# Substitutions in a minibinder against a DUF1836 domain-containing protein

Target sequence, from a Eubacteriales DUF1836 domain-containing protein: MPRYHEIPDIGLYLEQTIKYINEVLYPLGCIEVTSSMVSNYVKKGYIDRPVKKQYSAEQIARLFFLVMAKQVLSMENIVILFEMQKASYSSESAYNRFCDEMEETLRYMFAQNDDTIDANMLETPDTPENKILRSVVIAVSQIIYLNHCFEMRQEELKEMQRSDGRLLF

Starting minibinder, 78 residues: NGERSMMRLLLALLRLGNAIARGDSVERIDRELRETARRIERAERDVRSDEDKFQLSISERLFRKAQRLARLIARARR

Co-folded model of the target and the binder:
């Protein structure tokens, strides 16, 4: 995942922003971000309105977290997390911590340590905000990992789908 | 205690995921499903903190997805 200073801050239009985010998220097998999703987040006030139709690095970082966390939290709770983060940490510090914890957690899960996943290998959370972040990171990482596992068995699901003919998504 | 129960549940989910990913036998996958179900029941009784209750709810959702997939795999193999 790109760190905060690696995110383009020259102002990206909506389509560029979506392409950038999806290039990062696609290898993870997460949800695909669409223009209607981002437009709805702006309409609902979850993401600040773009200036001259352009998204800043801060808005893009917020979108990364929001899109991933939405898989496990309500939008209302995500807004509360943004407010808690703002009171305790800079946007850059909070986002980079999220990226670090996501990558560490995914590395452990994909390393095939089925008998020895050790939460002690991760840094102990120092604040209530970081404890909640850890919980969100673990939940999102489990979704990513299990979806990967299911994709590896996709041929069997395809055969089942053909024989039953009508699996609804 | 609740932390220990959640750790054991998380490990059980990862073992279940690995069994599915490796293409283990239907019997092995079913064993991991039963162990994970047992860990969920224990965690439901033991978990106290809000963070662990949140994790438990996500684990339950992921387990239900794994059950459905395992059933479809079993039907596909016969």
């Amino acid at each position: 995942m790109p760190r905060y200073h690696e995110i383009p801050d020259i102002g990206l239009y909506l389509e560029q922003t979506i392409k950038y985010i999806n290039e990062v998220l696609y290898p993870l097998g997460c949800i695909e971000v669409t223009s209607s999703m981002v437009s709805n987040y702006v309409k609902k006030g979850y993401i600040d309105r773009p200036v001259k139709k352009q998204y800043s690095a801060e808005q893009i970082a917020r979108l990364f977290f929001l899109v991933m966390a939405k898989q496990v939290l309500s939008m209302e709770n995500i807004v509360i997390l943004f407010e808690m983060q703002k009171a305790s940490y800079s946007s850059e510090s909070a986002y980079n911590r999220f990226c670090d914890e996501m990558e560490e957690t995914l590395r452990y899960m994909f390393a095939q340590n089925d008998d020895t996943i050790d939460a002690n290998m991760l840094e102990t959370p120092d604040t209530p905000e970081n404890k909640i972040l850890r919980s969100v990171v673990i939940a999102v990482s489990q979704i990513i990992y299990l979806n990967h596992c299911f994709e590896m068995r996709q041929e069997e699901l395809k055969e089942m789908q053909r024989s039953d003919g009508r699996l609804l998504f | 205690n609740g932390e220990r129960s959640m750790m054991r549940l998380l490990l059980a989910l990862l073992r279940l995921g690995n069994a599915i990913a490796r293409g283990d036998s239907v019997e092995r996958i079913d064993r991991e499903l039963r162990e994970t179900a047992r860990r969920i029941e224990r965690a439901e009784r033991d978990v106290r903190s809000d963070e662990d209750k949140f994790q438990l709810s996500i684990s339950e959702r992921l387990f239900r997805k794994a059950q459905r997939l395992a059933r479809l795999i079993a039907r596909a193999r016969r």

The site was a largely helical surface, running from target Lys131 to Met160 and taking in target Gln71 to Leu73 and the region from Met109 to Ile117. It mixed nonpolar residues such as Ala139, Leu146 and Phe150 with polar ones such as Gln142, Arg153 and Glu156. The binder met it with helices 1 and 3. All structures and binding effects described here were computed rather than measured.

## Trial 1: L10I

Regarding L10I, the prediction was tighter binding than for the starting design. In binder helix 1, Ile10 rested against target Gln142 just as leucine had, while binder Gln55 stopped packing against target Ser135. These contacts did not explain the gain. The variant became the current lead.

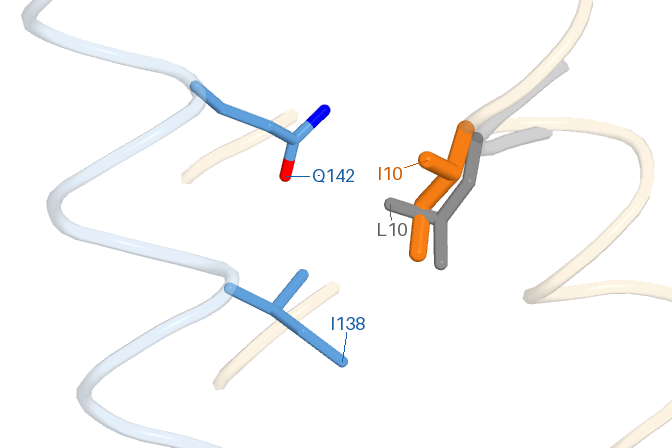
L10I near target Ile138 and Gln142, with the old side chain in gray, the new one in orange and target residues in blue. Each close-up shows one of several predicted models, with close polar atoms joined by dashes; the text goes by what most predictions agree on, which may be fewer bonds.

## Trial 2: L11E+L13M

When the binder carried L11E+L13M, its predicted affinity rose. In helix 1, Leu11 had lain against target Asp114, whereas Glu11 found no lasting partner, and Met13 kept leucine's contact with target Leu146. Binder Ser59 gained a hydrogen bond to target Gln142 as Ile10 lost contact with it. Removing a nonpolar group from beside an aspartate may have helped, but neither substitution was tested alone. Both were carried forward.

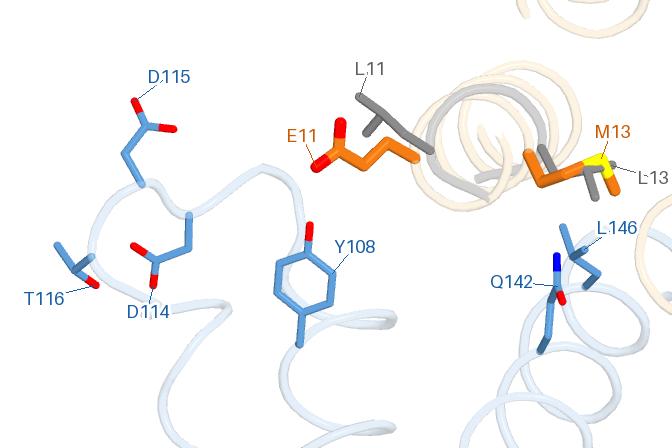
L11E+L13M, with target residues including Asp114, Gln142 and Leu146.

## Trial 3: E51D

In the case of E51D, modelled binding suffered. Glu51 in binder helix 3 had packed against target Ser135, but Asp51 only grazed that residue and target Lys131. Aspartate keeps the charge and is one methylene shorter, so lost reach was the likely cause. The current lead was unchanged.

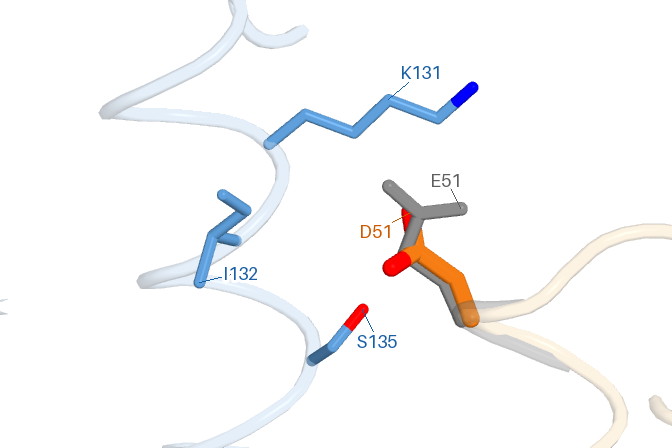
E51D beside target Lys131, Ile132 and Ser135.

## Trial 4: M13L+L69V

With M13L+L69V, predicted binding improved. The restored Leu13 still met target Leu146, and the smaller Val69 in helix 3 still reached target Phe150, so both pairings stayed nonpolar. Target Gln142 regained its contact with binder Ile10 and lost its hydrogen bond to binder Ser59. The gain could not be assigned to either substitution. The current lead now carried L10I+L11E+L69V.

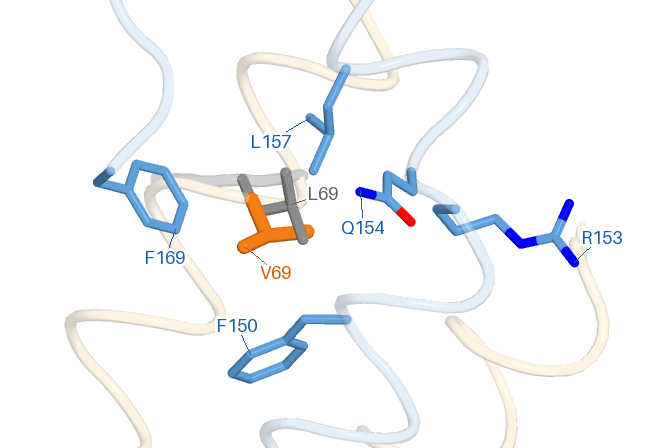
L69V, with target residues including Phe150, Arg153 and Leu157.

## Trial 5: S59N+L72E

The computed binding outlook for S59N+L72E was strongly negative. In helix 3 of the current lead, Ser59 lightly brushed target Gln142 and Leu72 lay against target Leu157. The variant could not be placed reliably on the target, leaving its contacts unknown. A carboxylate facing a leucine was a plausible cost, although Asn59 may also have contributed. Neither substitution was kept.

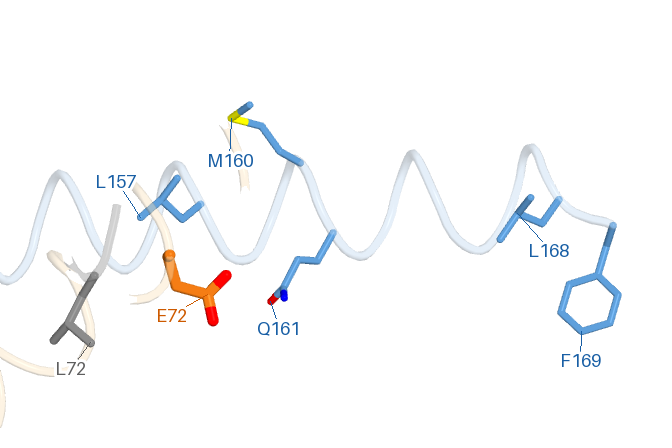
L72E, with target residues including Leu157, Met160 and Leu168.

## Trial 6: E51D+I58V

The predicted effect of E51D+I58V, judged against the current lead, was a large reduction in binding. The binder shifted on the target. In helix 3, Ile58 had nestled against target Val72 and Ala139, whereas Val58 met target Gln71. Glu51 had skimmed target Ile132 and Ser135, whereas Asp51 lay against target Lys70 and Met75, with a backbone hydrogen bond to the lysine.

Binder Gln55 also lost contact with target Ile138, and binder Arg77 lost its salt bridge to target Glu156. E51D alone had cost less in an earlier lead, suggesting that trimming the nonpolar Ile58 added to the damage. The pair was dropped.

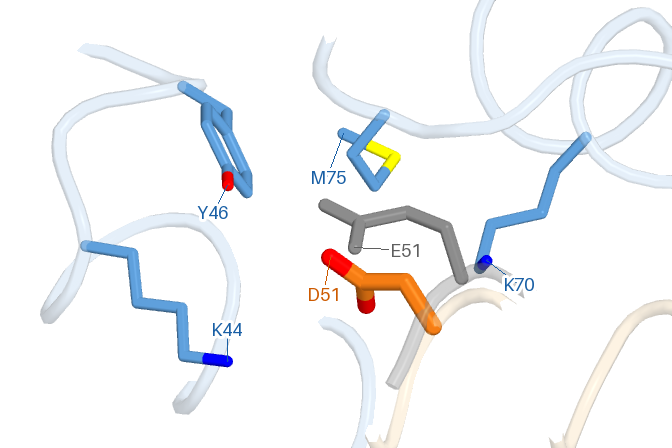
E51D near target Lys44, Tyr46, Lys70 and Met75, with the old binder laid onto the new pose.

## Trial 7: A21L

As for A21L, the binder was predicted to hold the target far more loosely. Ala21 in helix 1 had sat against target Cys149, with its backbone hydrogen-bonded to target Arg153. No dependable arrangement emerged for the variant. Leucine was probably too bulky for a spot where the binder backbone came so close to the target. Ala21 was retained.

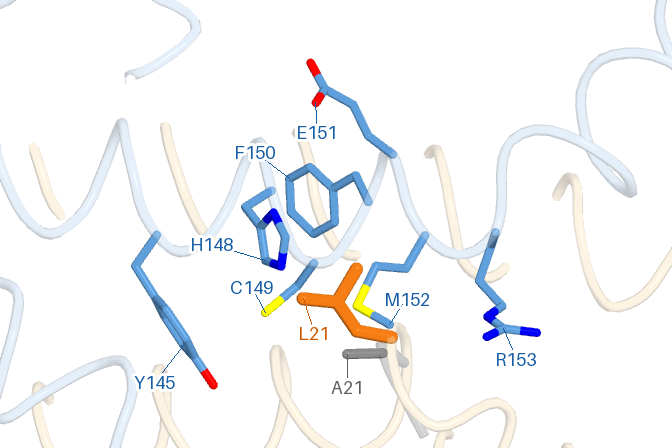
A21L laid onto the earlier design's pose, with target residues including Cys149, Met152 and Arg153.

## Trial 8: A21L+L72E

When the binder carried A21L+L72E, its expected affinity fell sharply. The pair replaced the small side chain facing target Cys149 and the nonpolar one facing target Leu157, and the resulting complex was too uncertain to interpret. A21L alone had already produced a large loss, so this trial said little about Glu72. The current lead stood.

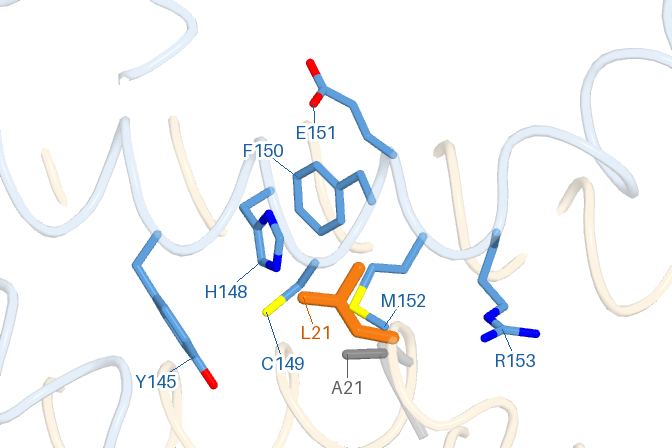
A21L in the double variant, laid onto the earlier design's pose near target Cys149, Met152 and Arg153.

## Trial 9: G2P

In the case of G2P, computed binding suffered badly. Gly2, at the start of binder helix 1, had no persistent contact with the target, and the proline variant had no trustworthy placement. Contacts therefore offered no explanation. Proline restricts the backbone and might have altered the start of the helix, but that remained a guess. Gly2 stayed.

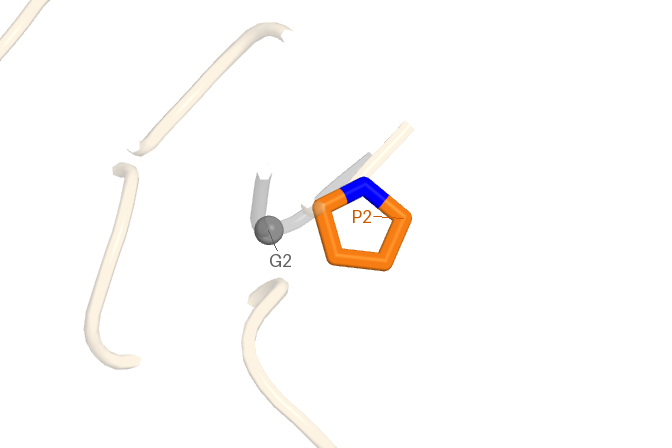
G2P, with no target residue close enough to be drawn.

## Trial 10: L13M+L72E

With L13M+L72E, predicted binding weakened. Met13 preserved the contact with target Leu146, though binder Ile10 again parted from target Gln142. Where Leu72 had packed against target Leu157, Glu72 made only glancing contact with target Gln154 and Leu157. This fitted a preference for a nonpolar residue at binder position 72, although L72E was not isolated. Neither substitution was adopted.

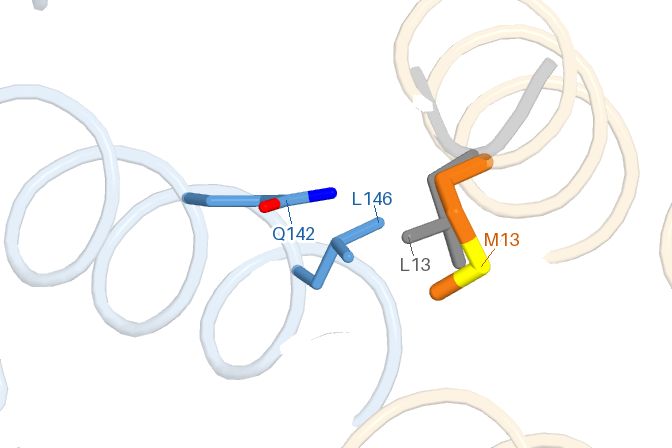
L13M beside target Gln142 and Leu146.

## Trial 11: I73V+R77D

For I73V+R77D, the modelled binding outlook was much poorer. Near the end of helix 3, Val73 still touched target Arg153 as isoleucine had. Arg77 had formed a salt bridge with target Glu156, but Asp77 had no stable partner. The backbone hydrogen bonds from binder Ile20 and Ala21 to target Arg153 also disappeared, as did the contact of binder Leu72 with target Leu157. Reversing the charge opposite a glutamate plausibly loosened this region, though Val73 may have shared the blame. Both were discarded.

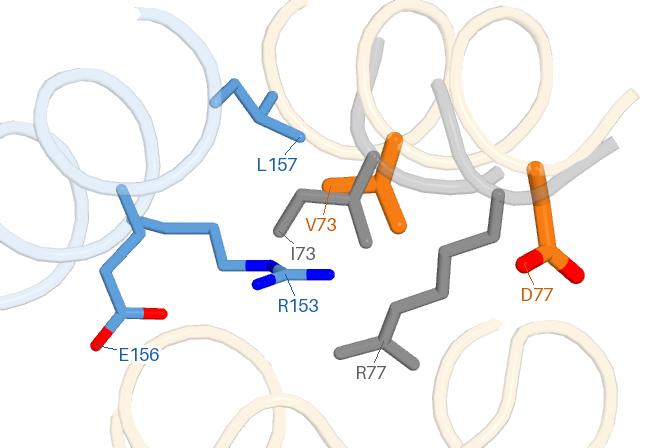
I73V+R77D near target Arg153, Glu156 and Leu157.

## Trial 12: L62K+A76M

Relative to the current lead, the computed effect of L62K+A76M was a steep drop in binding. In helix 3, Leu62 had been seated against target Gln142, Ile143 and Leu146, and Ala76 against target Met160. The variant's position could not be established. Burying a lysine in the mostly nonpolar middle of the site seemed the likelier problem, but crowding by Met76 could not be excluded. The pair was not kept.

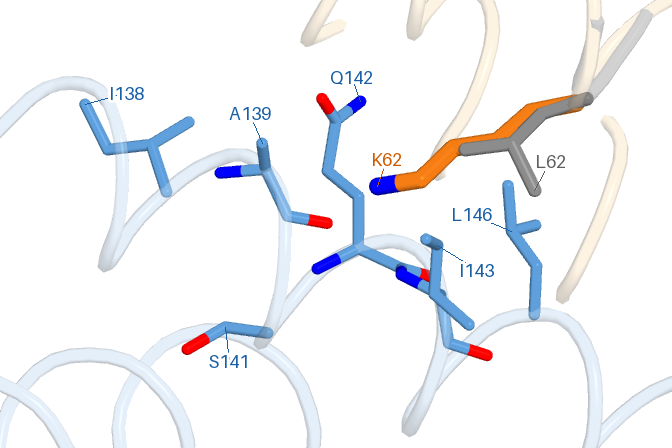
L62K laid onto the earlier design's pose, with target residues including Gln142, Ile143 and Leu146.

## Trial 13: Q55L

Regarding Q55L, the prediction was tighter binding. Gln55 in helix 3 had hydrogen-bonded to the backbone of target Ser135 and touched target Ile138. Leu55 gave up that bond and fitted against target Ser135, Ile138 and Ala139, while binder Glu51 settled onto target Ser135. Broader nonpolar packing apparently outweighed a hydrogen bond that required stripping water from an amide. Q55L joined the current lead.

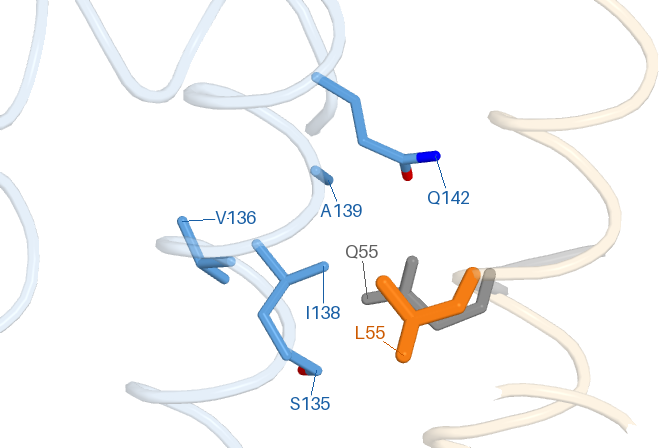
Q55L, with target residues including Ser135, Ile138 and Ala139.

## Trial 14: R68L+L72F

When the binder carried R68L+L72F, its predicted affinity held about steady. In helix 3, position 68 exchanged a marginal contact with target Leu167 for an equally faint one with target Leu168. Phe72 kept leucine's contact with target Leu157 and also reached target Met160, and binder Val69 picked up Leu157 as well. This nonpolar patch seemed to tolerate an aromatic ring, but the pair brought no clear benefit and was left out.

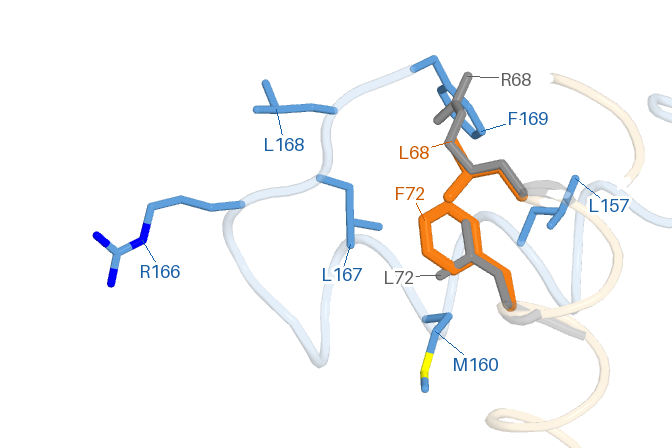
R68L+L72F, with target residues including Leu157, Met160, Leu167 and Leu168.

## Trial 15: E51Y

In the case of E51Y, modelled binding was essentially unaffected. Binder Glu51 had lain against target Lys131 and Ser135, and Tyr51 lay against target Lys131 and Ile132. Taken with the loss on shortening to aspartate, this suggested that reach mattered more here than negative charge. Glu51 remained.

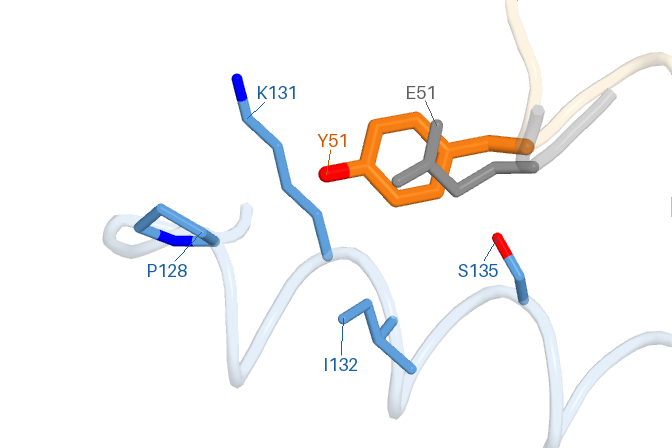
E51Y near target Pro128, Lys131, Ile132 and Ser135.

## Trial 16: G23D

The predicted effect of G23D, judged against the current lead, was a reduction in binding. Gly23, in a binder loop, had scarcely reached target Arg153. Asp23 packed against that arginine but also came close to the like charge of target Glu156, which lost its salt bridge with binder Arg77. Repulsion and the broken bridge probably outweighed the new contact. The substitution was dropped.

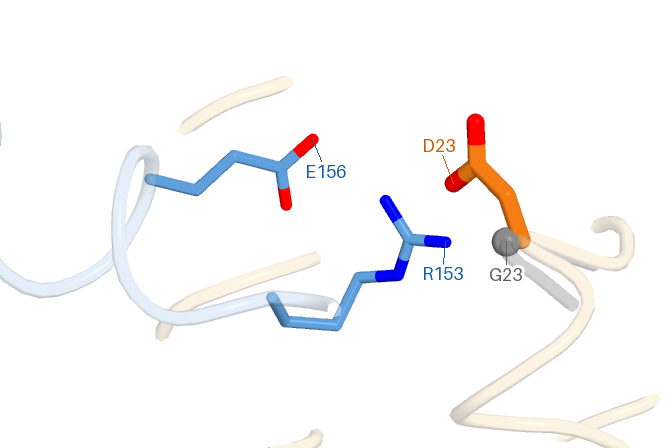
G23D beside target Arg153 and Glu156.

## Final design: L10I+L11E+Q55L+L69V

The best design overall came from trial 13: NGERSMMRLIEALLRLGNAIARGDSVERIDRELRETARRIERAERDVRSDEDKFLLSISERLFRKAQRVARLIARARR

It was predicted to bind far better than the starting design, and its interface was modelled with confidence.

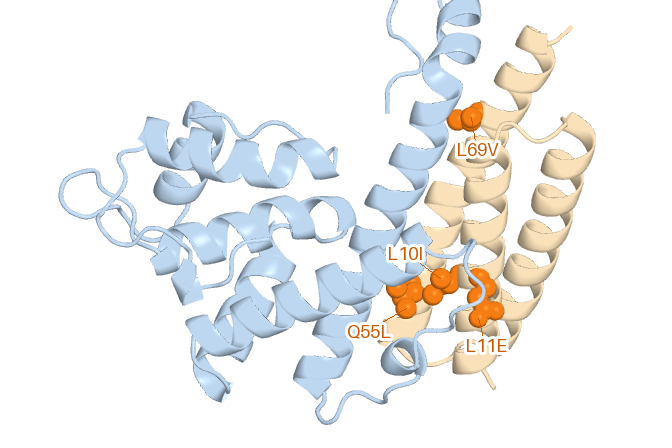
The whole final complex, with the target in pale blue, the binder in pale orange and the side chains that differ from the start as orange spheres.

## What the predictions favored

The predictions favored a continuous nonpolar face on binder helix 3. Binder Phe54, Leu55 and Ile58 gathered around target Ala139, binder Leu62 covered target Ile143 and Leu146, and binder Ala66 and Val69 met target Phe150. Leucine outperformed glutamine at position 55. Position 72 appeared to suit leucine or phenylalanine against target Leu157, and position 51 a side chain with the reach of glutamate or tyrosine.

On helix 1, the favored design had isoleucine at position 10, Leu13 and Leu14 against target Leu146 and Tyr145, and a small Ala21 against target Cys149. Polar contacts framed this packing. The backbones of binder Ile20 and Ala21 bonded to target Arg153, binder Arg61 to the backbone of target Gln71, and binder Lys65 to target Asn147, while binder Arg77 paired with target Glu156.

Single substitutions argued against bulk at binder position 21, aspartate at 23 or 51, and proline at 2. With less certainty, because they came in pairs, the predictions also disfavored a smaller residue at 58, a charge at 62, and an acidic side chain at 72 or 77.